The target is an SCO family protein from a Gemmatimonadaceae bacterium.

Target sequence: MRLSIAGLAGLLLTACAGPSFNGVSLDPPERAPLLQLADSGGARFDLADERGKVVLVFFGYTHCPDICPTTLLDWRRAADLLGRKADDVRFVFVSVDPERDTPAATQRYAARFLPRIVGLTGTRPQIDAMLSTWKLASYRDGIPGDTNMVYTVSHPSQVFVVDRAGQLRLLHRAELTPAQVAADIRELL

Starting minibinder sequence: QYSEEEVLSVPDEDFDALLDRLYDDYREAMQRAEDAPPGSGEARRALERARRLLRLILILIFKDQ

In silico complex, binder last:
């Protein structure tokens, strides 16, 4: 029963090479799921075209009373803290309520909090397919079969953080401060 | 303490400063609610203040809509 301390230390050093984050790390990171929707001008936004930037993705809607406006306000403060480095970040707000939210309305809503936010939505089939790809449908809180926009679905409150290589790296929960959000972004830039 | 009238009448050059102050006060109220015992009067009052501040923030952001 004799383990060399040098051999054990060598293995531990390789395990400690990664950065520390305030958000929940996905380990191993996964390629970010597909996100392709029309922006307010009718041009196609494609997450795959954002390689080289850190991308924050949040799924909400314009009639959300609390978590959506507070998330976008947190982004406003984080962008201010980042200064010019915010130019290497994409802030993406996706409406999952296309029955009420047009692409233009979604962009107007998001831009009021921070002009650089990209506001997106799509048709109901496009949104449903995207949510399935992002595994968000498993997030329903017990309303199978409920219809007609009267539902208590807990849409995700987390922000999905995609690194410059297109890997989904972090989940940011609402408890993170804007300074913590900005710090994680800096680690990924 | 801010009023809706103060928020609606803020000059354009003061918009960002007011928004930042309201947001800071909102975050402080949320922190007090988190630090207070769950279900306490202190937690409830802090959440009520946070809701009022969020309402003022949204009025400010959308006042020209």
């Amino acid at each position: 029963m004799r383990l060399s301390i040098a051999g054990l230390a060598g293995l531990l050093l390789t395990a400690c090479a990664g950065p520390s984050f305030n958000g929940v790390s996905l380990d191993p990171p996964e390629r970010a799921p597909l996100l392709q929707l029309a922006d307010s001008g009718g041009a196609r936004f494609d997450l795959a075209d954002e390689r080289g930037k850190v991308v924050l993705v949040f799924f909400g809607y314009t009639h959300c009373p609390d978590i959506c406006p507070t998330t976008l306000l947190d982004w406003r403060r984080a962008a201010d803290l980042l200064g010019r480095k915010a130019d290497d970040v994409r802030f993406v707000f996706v409406s999952v309520d296309p029955e009420r939210d047009t692409p233009a309305a979604t962009q107007r809503y998001a831009a009021r909090f921070l002009p650089r936010i990209v506001g997106l939505t799509g048709t109901r089939p496009q949104i449903d397919a995207m949510l399935s790809t992002w595994k968000l449908a498993s997030y329903r809180d017990g309303i199978p079969g409920d219809t007609n926009m009267v539902y208590t679905v807990s849409h995700p409150s987390q922000v999905f953080v995609v690194d410059r290589a297109g890997q989904l790296r972090l989940l940011h929960r609402a408890e993170l401060t804007p300074a913590q959000v900005a710090a994680d972004i800096r680690e990924l830039l | 303490q801010y009023s809706e009238e103060e928020v609606l009448s803020v000059p354009d050059e003061d918009f960002d400063a007011l928004l930042d102050r309201l947001y800071d006060d909102y975050r402080e109220a949320m922190q007090r609610a988190e630090d207070a015992p769950p279900g306490s009067g202190e937690a409830r009052r802090a959440l009520e203040r946070a809701r009022r501040l969020l309402r003022l923030i949204l009025i400010l952001i959308f006042k020209d809509q």

Nothing here is measured; the structures and outcomes are all computed predictions.

Problem: Does the binder bind the target better with E34K?

Solution: No, predicted binding is about the same. Position 34, in the binder's second helix, makes no lasting target contact with either charge. The starting design remains the running best.

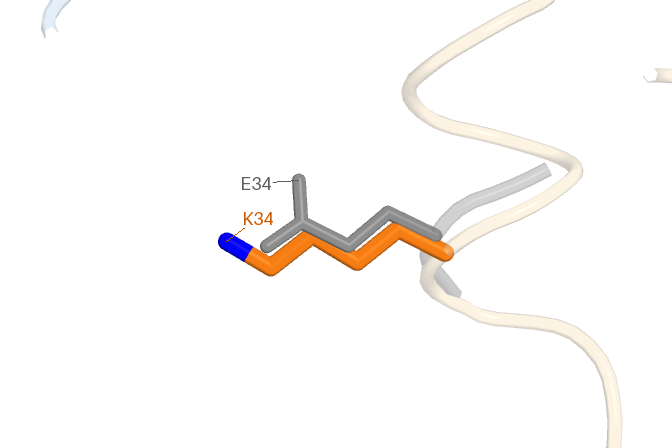
E34K, with the old side chain gray and the new one orange; target residues, blue in close-ups, are too distant to appear here. Here and below, any dashes link polar atoms that lie close in one sampled model; the discussion ignores those that don't recur across predictions.

Problem: Are D24A and L58I bad news for binding?

Solution: Yes, predicted binding suffers badly. Alanine cannot keep the salt bridge from binder D24 to target R77. Position 58, in the third helix, still meets target P69, but binder Y23 loses touch with target R77 and P178, and binder I57 with target L73. Either replacement could contribute.

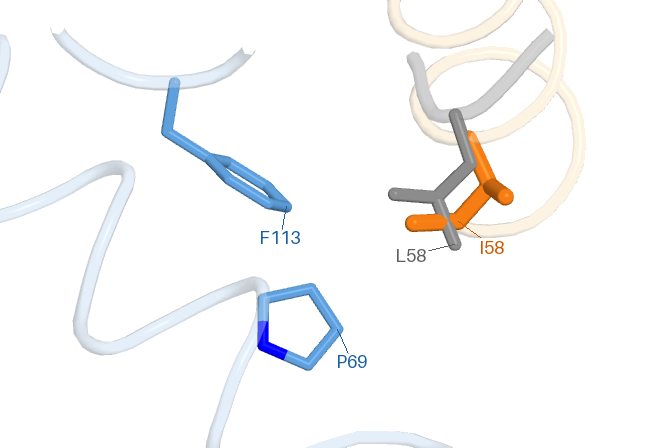
L58I beside target P69 and F113.

Problem: Plainly, do Y26S, I61N and F62E help or harm binding?

Solution: They do great harm, and no reliable bound arrangement is predicted. Previously, binder Y26 rests on target T70, while I61 and F62 cover target R112 and F113, with F62 also reaching target Y109. Polar replacements probably remove too much of that packing.

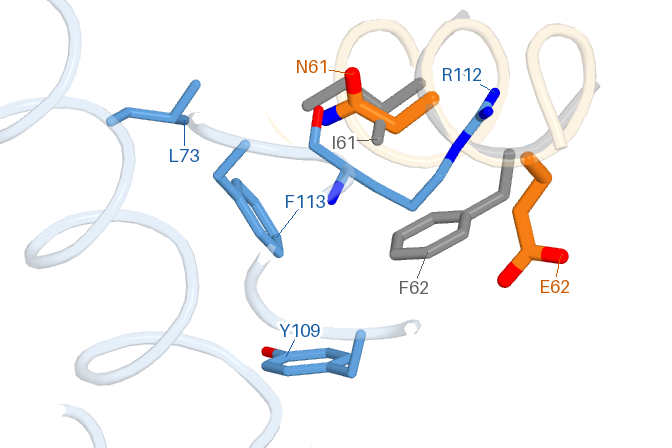
I61N and F62E, overlaid on the earlier pose, with target L73, Y109, R112 and F113.

Problem: L54F, I57E and Q65N would impair recognition of the target. True?

Solution: True, predicted recognition is severely impaired, and the binder's placement becomes uncertain. In the running best, L54 lies against target D66 and T70, I57 meets target L73, and Q65 grazes target R112. A charge beside leucine or crowding by phenylalanine could explain the loss.

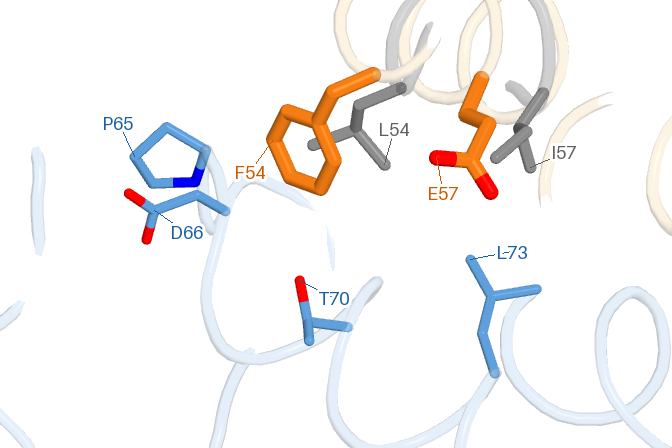
L54F and I57E with target P65, D66, T70 and L73.

Problem: Gain, loss or no change from Q65R?

Solution: A predicted gain, and this design becomes the running best. The binder's last residue goes from brushing target R112 to holding a like charge near it. Binder Y23 gains a hydrogen bond to the backbone of target T70 but leaves target R77 and P178. These contacts do not readily explain the improvement.

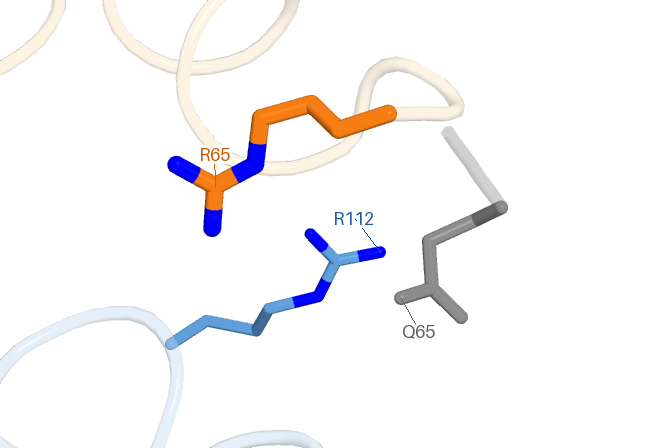
Q65R near target R112, with the old binder overlaid on the new pose.

Problem: Which word fits binding with D16Q and Y23N, stronger or weaker?

Solution: Much weaker in the prediction, with no dependable docking. Binder D16 normally pairs with target R76, while Y23 lies against target L73 and hydrogen-bonds to target D74 and T70. Glutamine lacks the charge and asparagine the ring and reach, so both may matter.

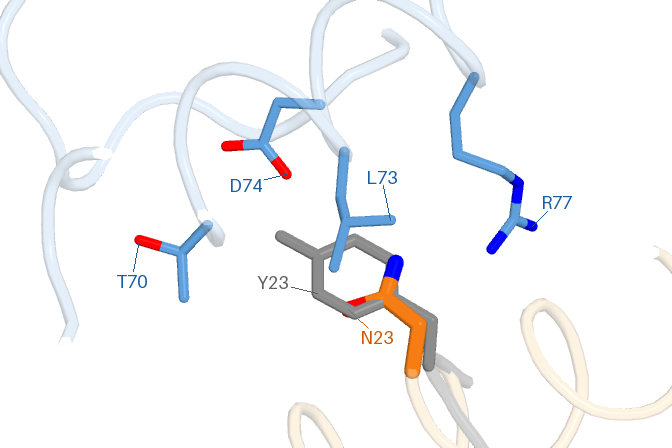
Y23N with target T70, L73, D74 and R77.

Problem: Does the binder bind better with L53A?

Solution: No, computed binding is about the same, so L53 stays. Neither side chain holds a steady target contact. Other contacts shuffle without net effect: binder F15 reaches target R112, for example, while binder D20 loses its salt bridge to target R77.

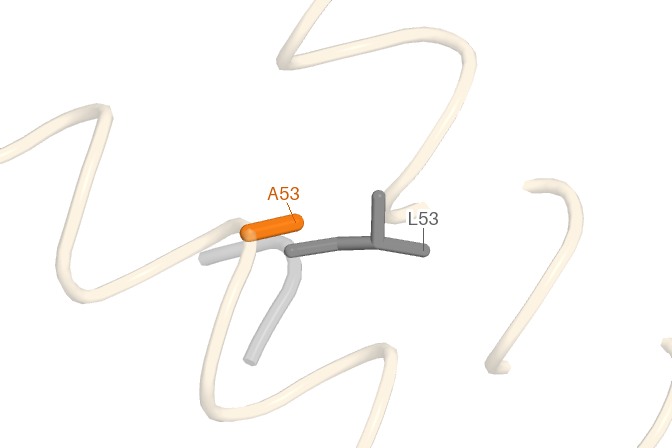
L53A, with no target residue near enough to draw.

Problem: Are Y26L and L54N bad news for binding?

Solution: Yes, predicted binding falls sharply, and the complex cannot be modelled with confidence. Binder Y26 and L54 normally converge on target T70 from different helices, with L54 also touching target D66. Removing the ring and making position 54 polar probably undoes this shared patch.

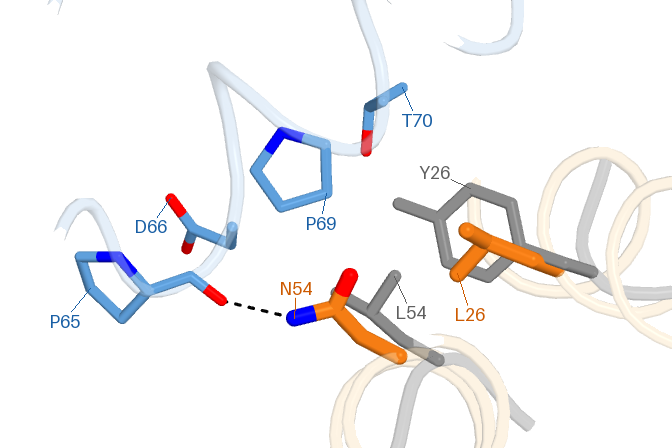
L54N and Y26L with target P65, D66, P69 and T70.

Problem: Do R27L, M30K and R65M help or harm binding?

Solution: They help predicted binding, and all three enter the running best. Binder position 27 gives up its salt bridge to target D74 and only skims target R77, while position 30 has no stable contact before or after. M65 replaces the positive charge near target R112 with a flexible, nonpolar chain lying along target R108, Y109 and R112. That is a plausible source of the gain, though it is not tested alone.

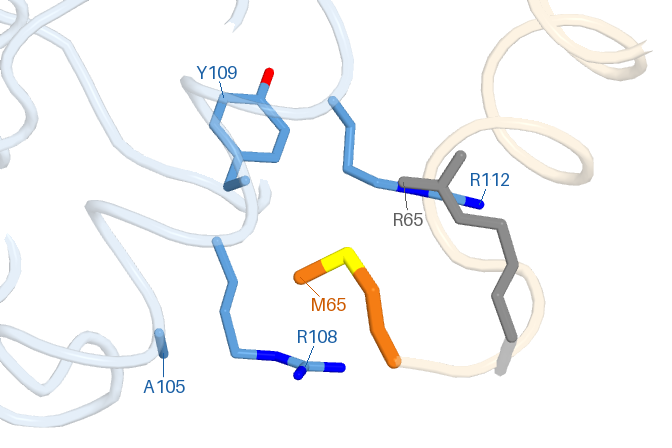
R65M with target A105, R108, Y109 and R112, the old binder overlaid on the new pose.

Problem: D24E and K63W would impair recognition. True?

Solution: True, modelled recognition is far poorer. Binder E24 keeps the negative charge yet loses the salt bridge to target R77, suggesting that length matters too. In the binder's tail, W63 loses the backbone hydrogen bond that K63 makes to target R112. The two effects cannot be separated.

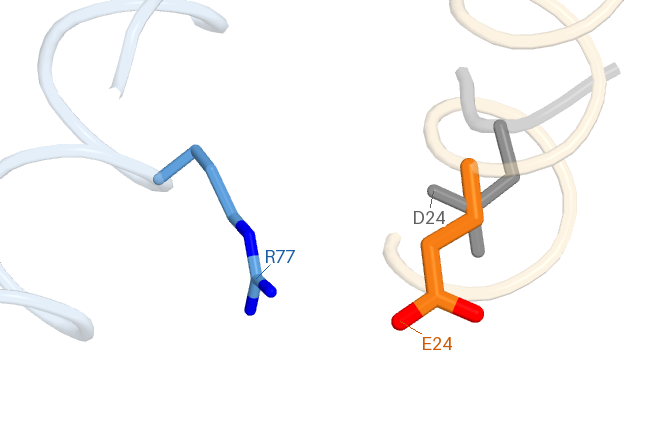
D24E beside target R77.

Problem: Gain, loss or no change from L19F?

Solution: A large predicted loss. Phenylalanine touches target L73 and R76 just as leucine does, but the binder shifts. Its F15 leaves target R112, and its D20 loses the salt bridge to target R76. The ring appears too bulky for this site.

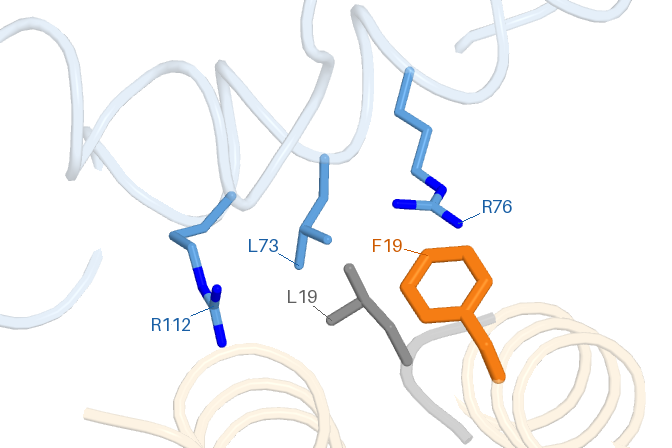
L19F with target L73, R76 and R112.

Problem: Is binding stronger or weaker with D16S and L19N?

Solution: It is predicted to be far weaker, with no trustworthy placement of the binder. Serine removes the charge that pairs with target R76, and asparagine puts a polar amide where leucine meets target L73 and R76. The binder probably benefits from engaging both that arginine's charged tip and its hydrocarbon stem.

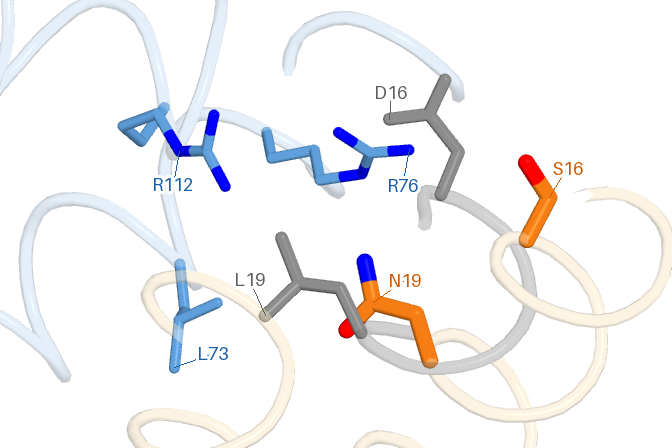
L19N and D16S with target L73, R76 and R112.

Problem: Does the binder bind better with R21A, E48R and F62Q?

Solution: No, expected binding is about the same, and none is kept. Binder positions 21 and 48 have no persistent target contact either way. Position 62 trades packing against target Y109 for a glancing touch on target T62, and binder D20 regains its salt bridge to target R77. The ring seems dispensable in this background.

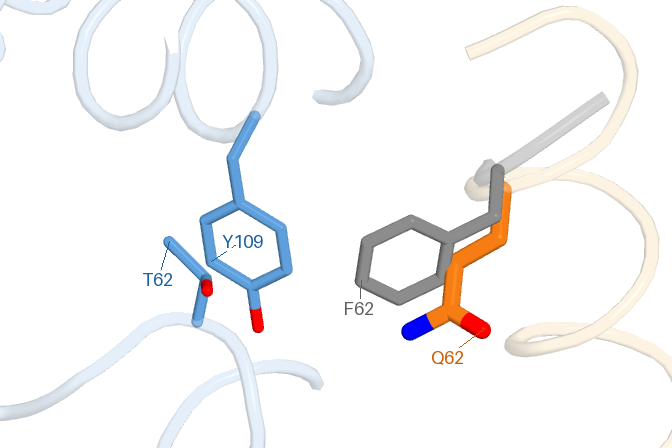
Binder F62Q with target T62 and Y109.

Problem: Are Y23E, Y26W and D64Q bad news for binding?

Solution: Yes, predicted binding suffers greatly. Binder E23 forms salt bridges with target R76 and R77, but gives up tyrosine's contacts with target T70, L73 and D74. Binder W26 reaches target L73 as well as T70, and Q64 newly brushes target R112. Meanwhile, binder D16 and L19 lose their holds on target R76 and L73, respectively. The new contacts apparently fail to make up for the old.

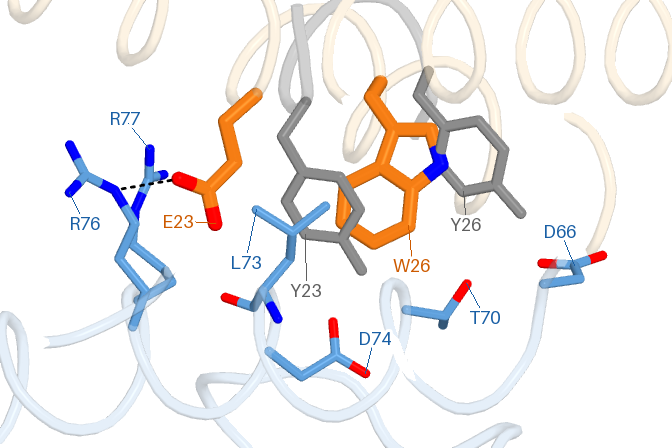
Y23E and Y26W with target D66, T70, L73, D74, R76 and R77.

Problem: Put plainly, do Q1G and L54I help or harm binding?

Solution: They help in the prediction, and both join the running best. Binder position 1 has no regular target contact in either form. I54 stays against target D66 and moves from target P69 to T70. Binder Y23 regains target P178, and binder K30 hydrogen-bonds to the backbone of target A174. Isoleucine's branching may fit better, although a contribution from glycine cannot be excluded.

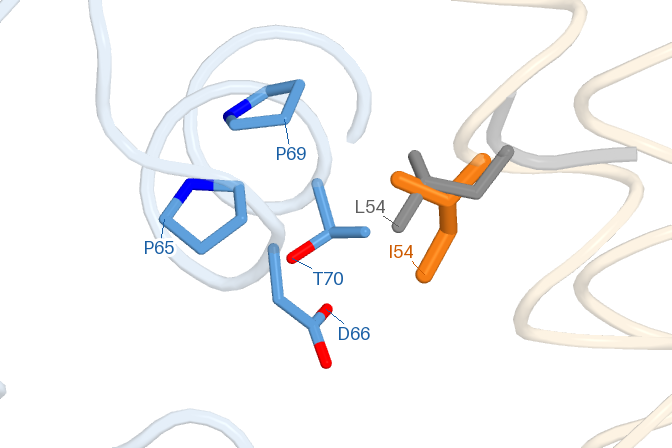
L54I with target P65, D66, P69 and T70.

Problem: L60D would impair recognition. True?

Solution: True, predicted recognition is impaired. Binder position 60 keeps its backbone hydrogen bond to target R112, but binder K63 and M65 both lose contact with that arginine. Aspartate, a poor helix former, may unsettle the end of the third helix and the tail beyond it.

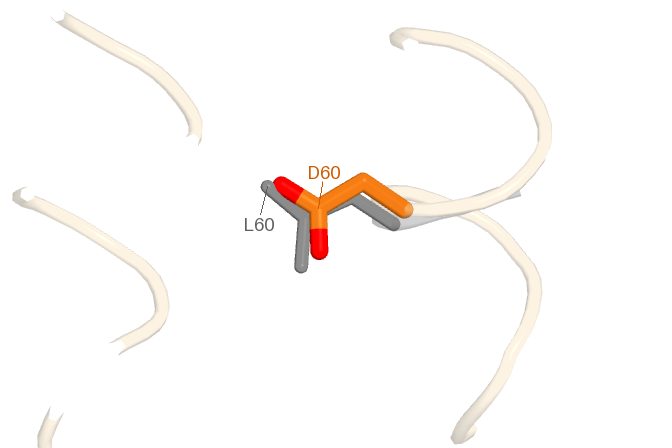
L60D, with no target residue near enough to draw.

The best design overall carries Q1G, R27L, M30K, L54I and Q65M. It is predicted to bind far better than the start, with a confidently modelled interface.

Final sequence: GYSEEEVLSVPDEDFDALLDRLYDDYLEAKQRAEDAPPGSGEARRALERARRLIRLILILIFKDM

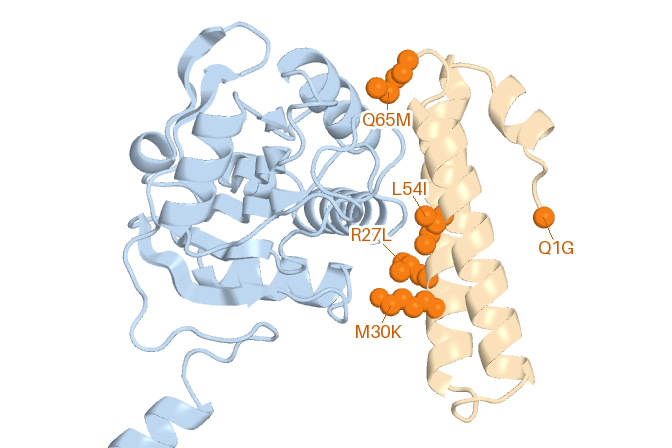
The final complex, with the target pale blue, the binder pale orange and side chains that differ from the start as orange spheres.

On the binder's second helix, the predictions favor aspartates at 16, 20 and 24 facing target R76 and R77. Beside them, they favor leucine at 19 against target L73 and R76, tyrosine at 23 to cover target L73 and hydrogen-bond to target D74, and tyrosine at 26 on target T70.

On the third helix, they favor aliphatic side chains: I54 by target D66 and T70, I57 by target L73, L58 by target P65 and P69, and I61 by target Y109, R112 and F113. The binder's end does best holding target R112 through backbone hydrogen bonds, with methionine at 65 alongside. Binder positions 21, 34, 48, 53 and 62 appear more tolerant.

Single replacements argue against phenylalanine at 19 and aspartate at 60. Combined replacements suggest, less directly, avoiding changes to the binder's D16, Y23, D24 and Y26, and keeping polar side chains away from positions 19, 54, 57 and 61.